User: The target is the phosphorelay protein from Sulfitobacter, and the binder is a nanobody.

Target sequence: MTQLNAKELPDLAKVRGDFFGTLRTSSEQIARHALLAWDGDNVEGINVNLKAAQDTLHRIVGAANRVGLHQLGHTARQCEQAIIGHLSGPDIDLAICPGELIVELDMFVQASNDILQHDA

Starting nanobody, numbered sequentially along the chain: QVQLQESGGGLVQAGGSLRLSCAASGRTSSIGEMGWFRQAPGKEREFVATILWGTGVAYYTDSVKGRFTISRDNAKNTVYLQMNSLKPDDTAVYYCAATVSPRGSFKKAEYWEYWGQGTQVTVSS

The predicted pose of the binder on its target:
Amino acid sequence: MTQLNAKELPDLAKVRGDFFGTLRTSSEQIARHALLAWDGDNVEGINVNLKAAQDTLHRIVGAANRVGLHQLGHTARQCEQAIIGHLSGPDIDLAICPGELIVELDMFVQASNDILQHDA
Amino acid sequence: QVQLQESGGGLVQAGGSLRLSCAASGRTSSIGEMGWFRQAPGKEREFVATILWGTGVAYYTDSVKGRFTISRDNAKNTVYLQMNSLKPDDTAVYYCAATVSPRGSFKKAEYWEYWGQGTQVTVSS
Repeated sequence: MTQLNAKELPDLAKVRGDFFGTLRTSSEQIARHALLAWDGDNVEGINVNLKAAQDTLHRIVGAANRVGLHQLGHTARQCEQAIIGHLSGPDIDLAICPGELIVELDMFVQASNDILQHDA
Repeated sequence: QVQLQESGGGLVQAGGSLRLSCAASGRTSSIGEMGWFRQAPGKEREFVATILWGTGVAYYTDSVKGRFTISRDNAKNTVYLQMNSLKPDDTAVYYCAATVSPRGSFKKAEYWEYWGQGTQVTVSS
């Protein structure tokens, strides 16, 4: 009667499908935060948005790897670590928009859009 | 080690249109952002528009919003500036700019590492 219960194991096809829904929402959030930081003219406006993008990227790293999208996960981790490096830096650098990070976020969003168009 | 070459400038009557092009060559794979500045006689060089190379998202100075459109063609490493409803105040030398290691505000000239030679746009009344 008692068997290993399929309800206790994740359905990998459903996990992958749910990931694409999550990626769509997350890439839109990252794009919005990148634009707000890119246009930012003060420390708080720039770095609150970078922190929000960092948090979203953190969630993507693990989820992407679980569904076999390892290159996307790697790219998300690189962006996340670059933001951590900026936010941990000296106060003088915190007042300056890190344009290289904005470009990296832009490229991550484009890579996500390509996946969503091709694999959706 | 990026070279930029503008084209498409000229003389046009007020209300007319022009399309500027800027072709990038050299080590273009590292370009993440391109843009346009302009300099009118007796004035400082001022920001016009920029575009992020990945998604193609753009930002415009207020005086050109709704009239100018920046776009890019990744295959040709070229950025365009479509200028509609031109006014005499748009008369300037237009400069293409690009950067690989941007820092600070894209509205400032020091953000941009590479510049073209400029193309004259003259809008007659």

Reply: Every structure and every effect discussed here comes from computational models; no experiment has tested any of them.

User: The first step puts valine in place of Glu33, in CDR1. What happens?

Reply: The predicted effect is negative, so the starting design remains the incumbent. Glu33 hydrogen-bonds to the target's Trp38 and packs against it. Valine keeps the packing but, having no polar group, cannot keep the hydrogen bond, which probably costs something. The pose also shifts: the binder's Ser101 loses its contacts with target Glu100, and Pro102 loses a backbone hydrogen bond there while gaining contact with target Val103.

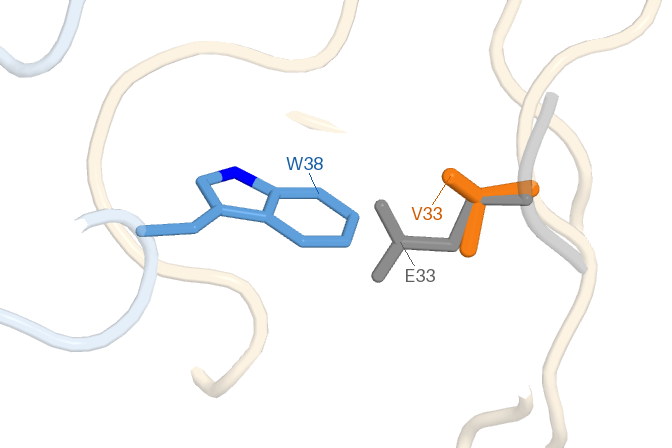
Valine in place of Glu33, with the old side chain in gray, the new one in orange and the target's Trp38 in blue; the old binder is laid onto the new pose. Here and below, any dashes link polar atoms that lie close in one sampled model; the description keeps to bonds found in a majority of the models.

User: What if the same position receives a large aromatic instead, tryptophan in place of Glu33?

Reply: The modelled interface deteriorates sharply, and the incumbent stands. Trp33 touches more of the target than Glu33 does, reaching Trp38, Gly99, Ile102 and Val103. But the hydrogen bond to Trp38 is gone, as it is with valine, and neighbours suffer: the binder's Tyr59 no longer packs on Trp38, and Ser101 again loses Glu100. A likely reading is that added bulk here displaces other contacts.

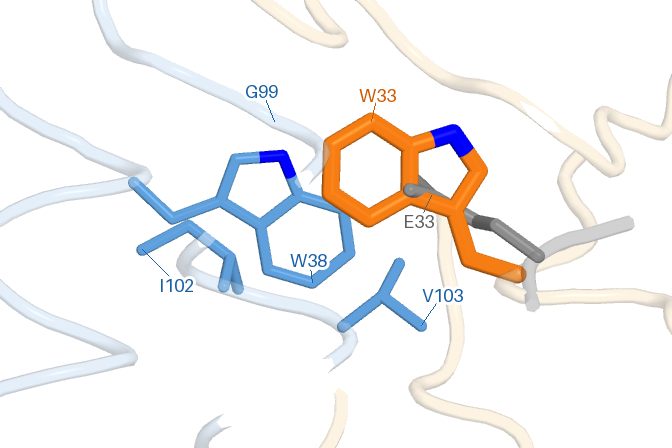
Tryptophan in place of Glu33, shown with the target's Trp38, Gly99, Ile102 and Val103.

User: Next is a subtle mutation in CDR2: isoleucine in place of Leu52.

Reply: Subtle on paper, but the predicted effect is strongly negative, and the mutation is dropped. Leu52 sits against target Trp38, Ile102 and Asp106. With isoleucine the model settles on no dependable pose, so there are no new contacts to compare. The two side chains match in size and greasiness, which leaves their different branching as a possible cause.

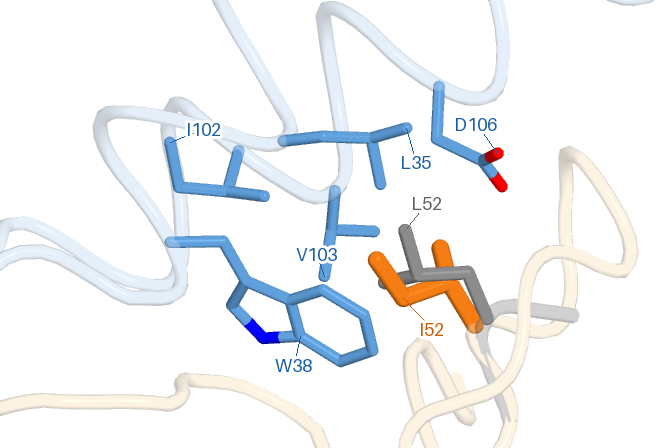
Isoleucine in place of Leu52, laid onto the earlier design's pose, with the target's Leu35, Trp38, Ile102, Val103 and Asp106.

User: Moving to CDR3, how does phenylalanine in place of Arg103 fare?

Reply: It fares far worse in the predictions, so Arg103 stays. That arginine forms a salt bridge with the target's Asp93 and packs on Ile96. Phenylalanine carries no charge and cannot make the salt bridge, a plausible reason for the loss. The variant's own placement is too uncertain to show what replaces these contacts.

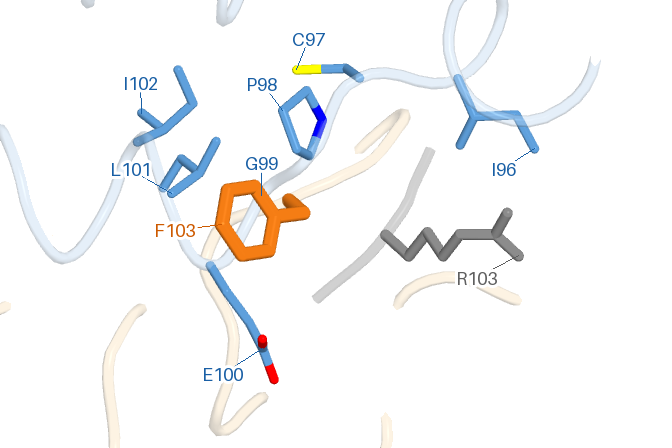
Phenylalanine in place of Arg103, laid onto the earlier design's pose, with the target's Ile96, Cys97, Pro98, Gly99, Glu100, Leu101 and Ile102.

User: Back in CDR2, the next step tries lysine in place of Val57.

Reply: The predicted effect is negative, and heavily so; the incumbent is unchanged. Val57 packs on the target's Leu35, one greasy side chain against another. Lysine brings a positive charge to that spot, which probably suits leucine poorly. Here too, the model offers no trustworthy pose for the variant.

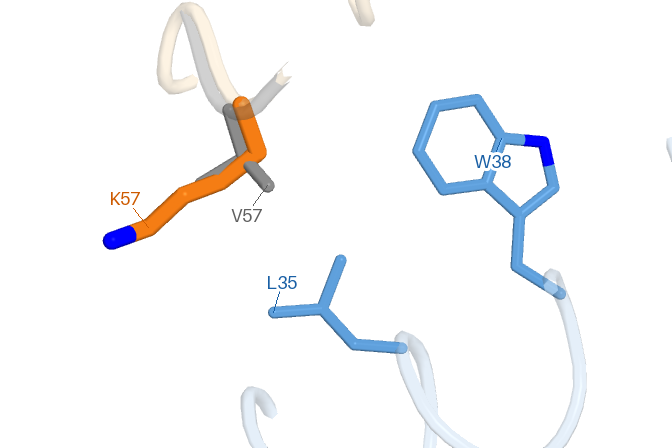
Lysine in place of Val57, shown with the target's Leu35 and Trp38.

User: Now lysine goes into CDR1, in place of Gly32. Does it matter there?

Reply: It does: the modelled interface improves, and the design with Lys32 becomes the incumbent. Gly32 makes almost no contact with the target's Val103, whereas Lys32 packs on it, presumably because it has a side chain long enough to do so. The loops resettle as well. The binder's Pro102 now meets Val103, and the backbone of Gly104 bonds with target Gly99 and Glu100. In exchange, Glu33 loses its contacts with Trp38, and Ser101 its hydrogen bond to Glu100.

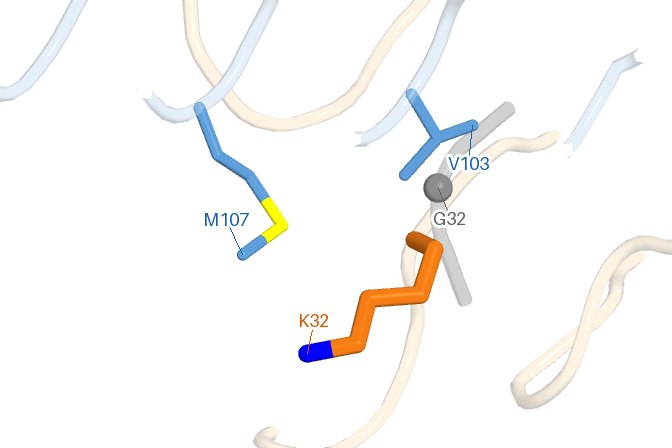
Lysine in place of Gly32, shown with the target's Val103 and Met107.

User: Is it only the length that counts? This step tests leucine in place of Lys32.

Reply: Apparently not only that, since the predicted effect is negative and Lys32 is retained. Leucine packs on the same target residue, Val103, so that contact cannot explain the drop. What leucine lacks is the positive charge, which may be favourable near a target surface that carries acids such as Glu100 and Asp106, although no direct bond from Lys32 to either is modelled.

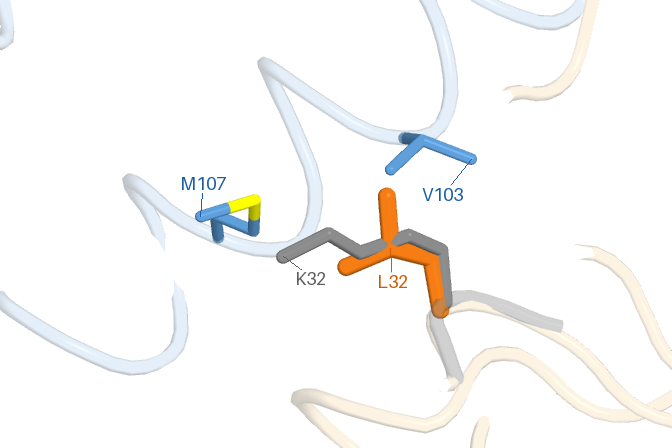
Leucine in place of Lys32, shown with the target's Val103 and Met107.

User: What about asparagine in place of Gly104, in CDR3?

Reply: The modelled interface deteriorates badly, and Gly104 stays. In the incumbent this glycine works through its backbone alone, hydrogen-bonding with the backbone of target Gly99 and also bonding to Glu100. Asparagine adds a side chain where there was none, and it may not fit so close to the target. No reliable pose emerges to show where it would go.

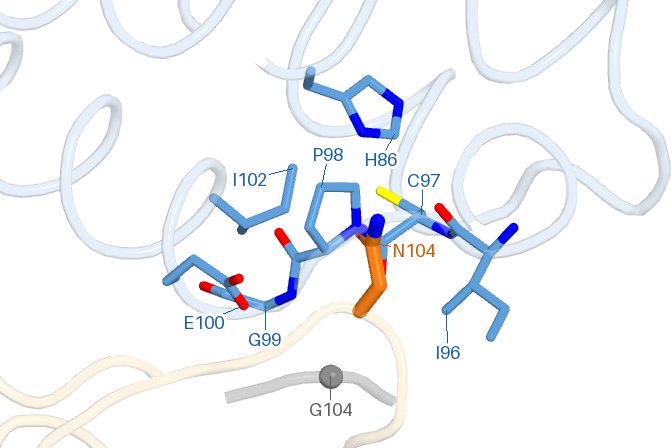
Asparagine in place of Gly104, laid onto the earlier design's pose, with the target's His86, Ile96, Cys97, Pro98, Gly99, Glu100 and Ile102.

User: Two residues earlier in the same loop, the next mutation is glycine in place of Pro102.

Reply: This one is predicted to be worse, so the proline is kept. Pro102 packs on the target's Val103. Glycine has no side chain to do that, and the backbone hydrogen bond it gains with Glu100 does not seem to make up for the lost packing.

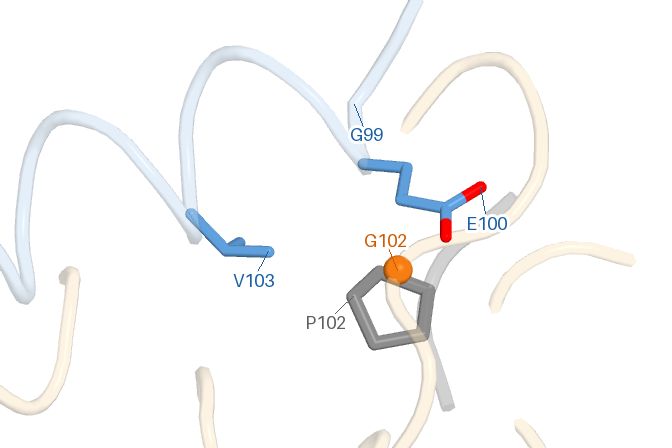
Glycine in place of Pro102, shown with the target's Gly99, Glu100 and Val103.

User: And a much larger residue there, tyrosine in place of Pro102?

Reply: The predicted effect is negative again, this time by a wide margin, and the incumbent holds. Tyrosine is far bulkier than proline and may simply be too large for the space beside Val103. That remains a guess, because the model does not place the variant with any confidence.

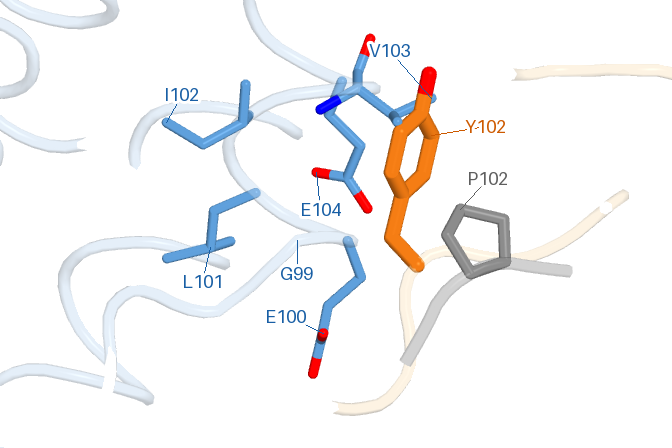
Tyrosine in place of Pro102, laid onto the earlier design's pose, with the target's Gly99, Glu100, Leu101, Ile102, Val103 and Glu104.

User: Returning to CDR2, what does histidine do in place of Gly54?

Reply: It weakens the modelled interface greatly, and Gly54 remains. The contacts alone would not suggest this: the backbone hydrogen bond from position 54 to target Asp106 survives, and histidine adds packing on Met107 and Gln110. Perhaps the bulk of a side chain is costly here, but the listed contacts don't show how.

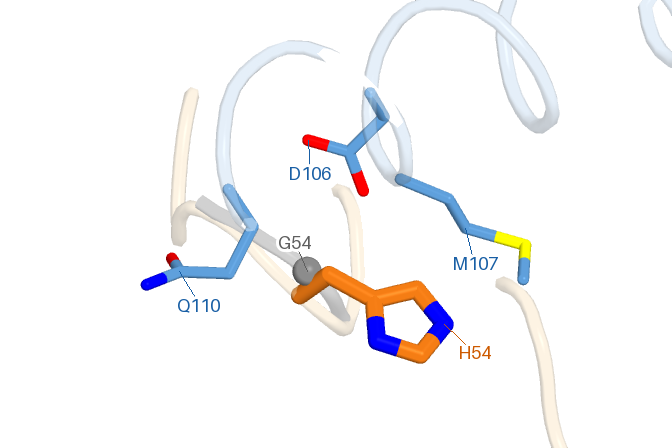
Histidine in place of Gly54, shown with the target's Asp106, Met107 and Gln110.

User: Position 52 comes up again, with valine in place of Leu52.

Reply: The prediction is far worse, and leucine stays. Leu52 still lies against Trp38, Ile102 and Asp106 in the incumbent. Valine is shorter and, like isoleucine, branches right next to the backbone; that shared shape may be what fails here. As with isoleucine, the pose is too uncertain to read.

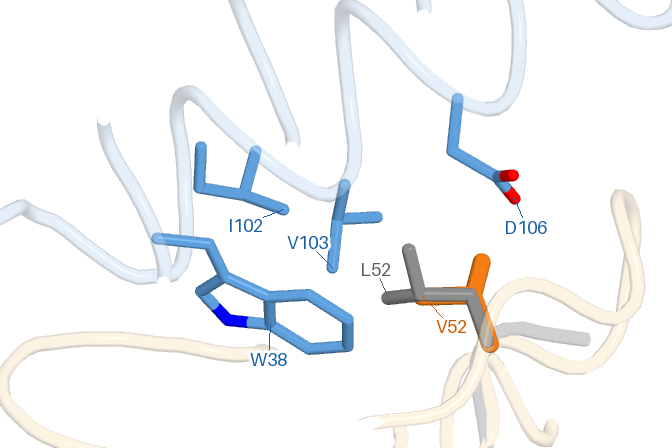
Valine in place of Leu52, laid onto the earlier design's pose, with the target's Trp38, Ile102, Val103 and Asp106.

User: Then isoleucine in place of Thr55, also in CDR2?

Reply: The predicted effect is strongly negative, so the incumbent keeps its threonine. Thr55 hydrogen-bonds to target Asp106 through both backbone and side chain, and packs on Asp106, Val109 and Gln110. Isoleucine preserves the backbone bond and picks up Ala31 and Leu35, but its greasy side chain cannot hydrogen-bond to the acid, which probably matters most. Elsewhere, Lys107 gains a salt bridge with target Asp39, while Gly104 loses its bond to Glu100.

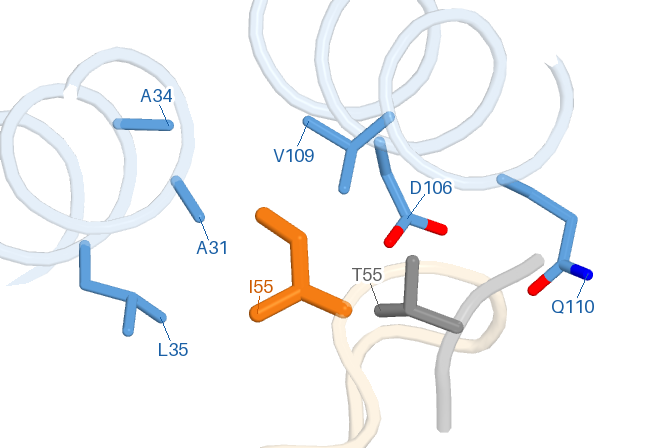
Isoleucine in place of Thr55, shown with the target's Ala31, Ala34, Leu35, Asp106, Val109 and Gln110.

User: Position 52 once more: methionine in place of Leu52.

Reply: The predicted effect is neutral, and without a gain the incumbent keeps Leu52. Methionine, also long and greasy, packs on the same three target residues: Trp38, Ile102 and Asp106. Other contacts trade places. Glu33 regains its hydrogen bond to Trp38, while Gly104 loses its backbone bonds to Gly99 and Glu100.

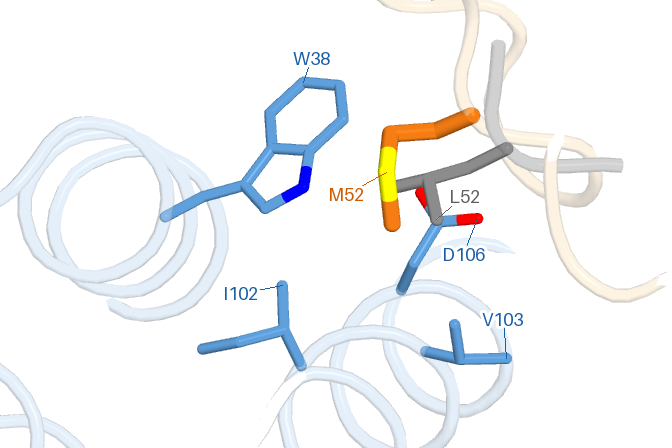
Methionine in place of Leu52, shown with the target's Trp38, Ile102, Val103 and Asp106.

User: In CDR3, what follows from proline in place of Phe106?

Reply: The modelled interface improves, and the design carrying both Lys32 and Pro106 is the new incumbent. Phe106 packs on target Trp38, and so does Pro106. Being smaller, proline may leave room for neighbours: the binder's Phe47 now reaches Trp38, Tyr59 reaches Leu35, and Leu52 reaches Val103. There are losses too, as Thr50 and Leu52 leave Trp38 and Lys32 leaves Val103.

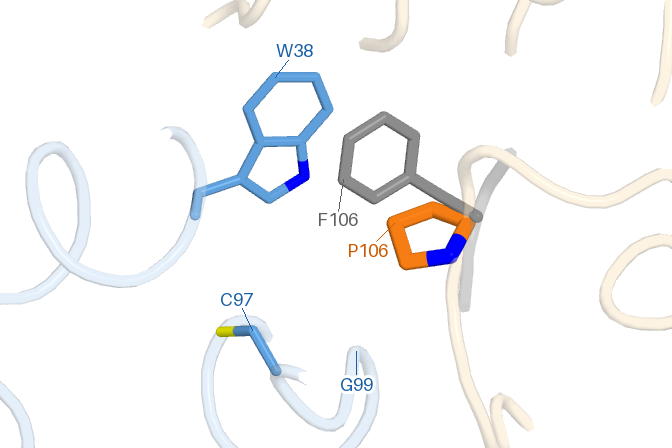
Proline in place of Phe106, shown with the target's Trp38, Cys97 and Gly99.

User: Position 104 returns with the smallest possible side chain, alanine in place of Gly104.

Reply: Even so, the prediction is far worse, and the glycine is kept. Its backbone bonds to target Gly99 and Glu100 are in place in the incumbent. Alanine adds just one methyl group, so the likely inference, which covers asparagine as well, is that there is no room for any side chain. The variant has no dependable pose.

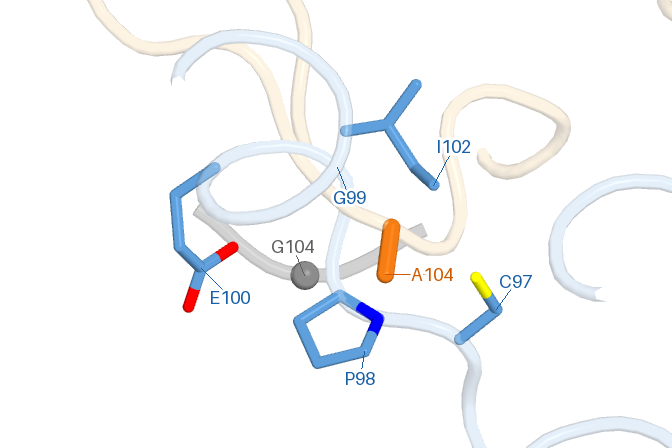
Alanine in place of Gly104, laid onto the earlier design's pose, with the target's Cys97, Pro98, Gly99, Glu100 and Ile102.

User: And valine in place of Gly54?

Reply: The predicted effect is negative, though less severe than with histidine, and the incumbent is unchanged. Val54 makes no lasting contact with the target, and the backbone bond to Asp106 disappears. Next door, Thr55 loses its own backbone bond to Asp106 and its packing on Val109. Bulk at position 54 is again a reasonable suspect.

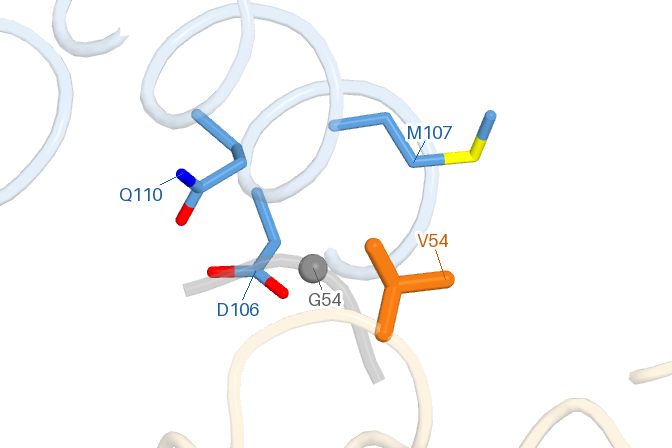
Valine in place of Gly54, shown with the target's Asp106, Met107 and Gln110.

User: This step revisits Arg103, with histidine in its place.

Reply: The prediction hardly changes, so the incumbent keeps Arg103. In this design the arginine has only slight contact with target Glu100, while histidine hydrogen-bonds to it. That added bond brings no predicted gain, and the contacts do not say why.

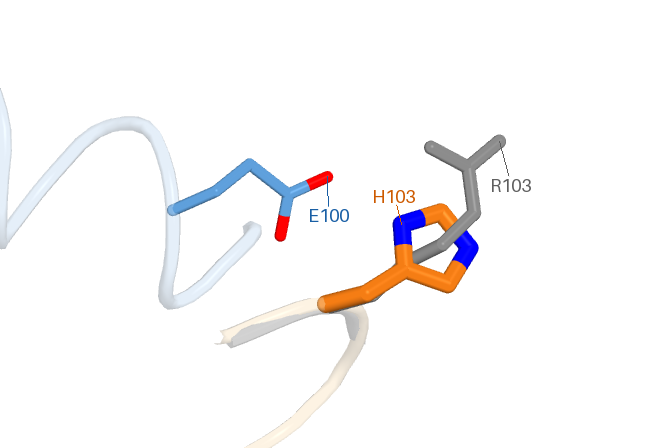
Histidine in place of Arg103, shown with the target's Glu100.

User: Which design is the best overall, then?

Reply: It is the last incumbent, which differs from the start by lysine in place of Gly32 and proline in place of Phe106. It is predicted to be far better than the starting design, with a confidently modelled interface.

Final nanobody: QVQLQESGGGLVQAGGSLRLSCAASGRTSSIKEMGWFRQAPGKEREFVATILWGTGVAYYTDSVKGRFTISRDNAKNTVYLQMNSLKPDDTAVYYCAATVSPRGSPKKAEYWEYWGQGTQVTVSS

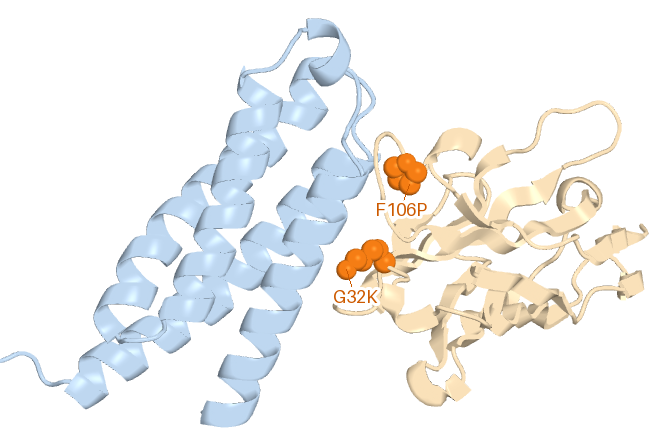
The whole final complex, with the target in pale blue, the binder in pale orange and the side chains that differ from the start as orange spheres.

User: What does this target want from a binder?

Reply: The predictions favor a greasy centre ringed by precise polar contacts. At position 52, a long side chain, leucine or methionine, suits the patch around target Ile102 and Asp106; isoleucine and valine are best avoided. Position 57 favors valine over lysine.

Thr55 is worth keeping for its hydrogen bonds to Asp106, which isoleucine only partly replaces. Glycine is favored at 54 and 104, where every side chain tried is predicted to hurt, most severely at 104. Pro102, against Glu100 and Val103, does better than either glycine or tyrosine, so moderate size seems best.

Position 106 prefers compact proline to phenylalanine beside Trp38. Position 32 favors lysine over glycine and leucine; its charge may help, since its contact with Val103 is absent from the final model. At 103, arginine and histidine are predicted to be equivalent, while phenylalanine, tried only in the starting design, does badly.

Glu33 is less clear. Valine and tryptophan both do worse there, yet both were tried only in the starting design, and the final model shows no contact from Glu33 at all. Other modelled contacts, such as Tyr59 on Leu35, Trp38 and Ile102, Lys65 with Asp39, and Lys107 on Trp38, look useful, but no mutation tests them.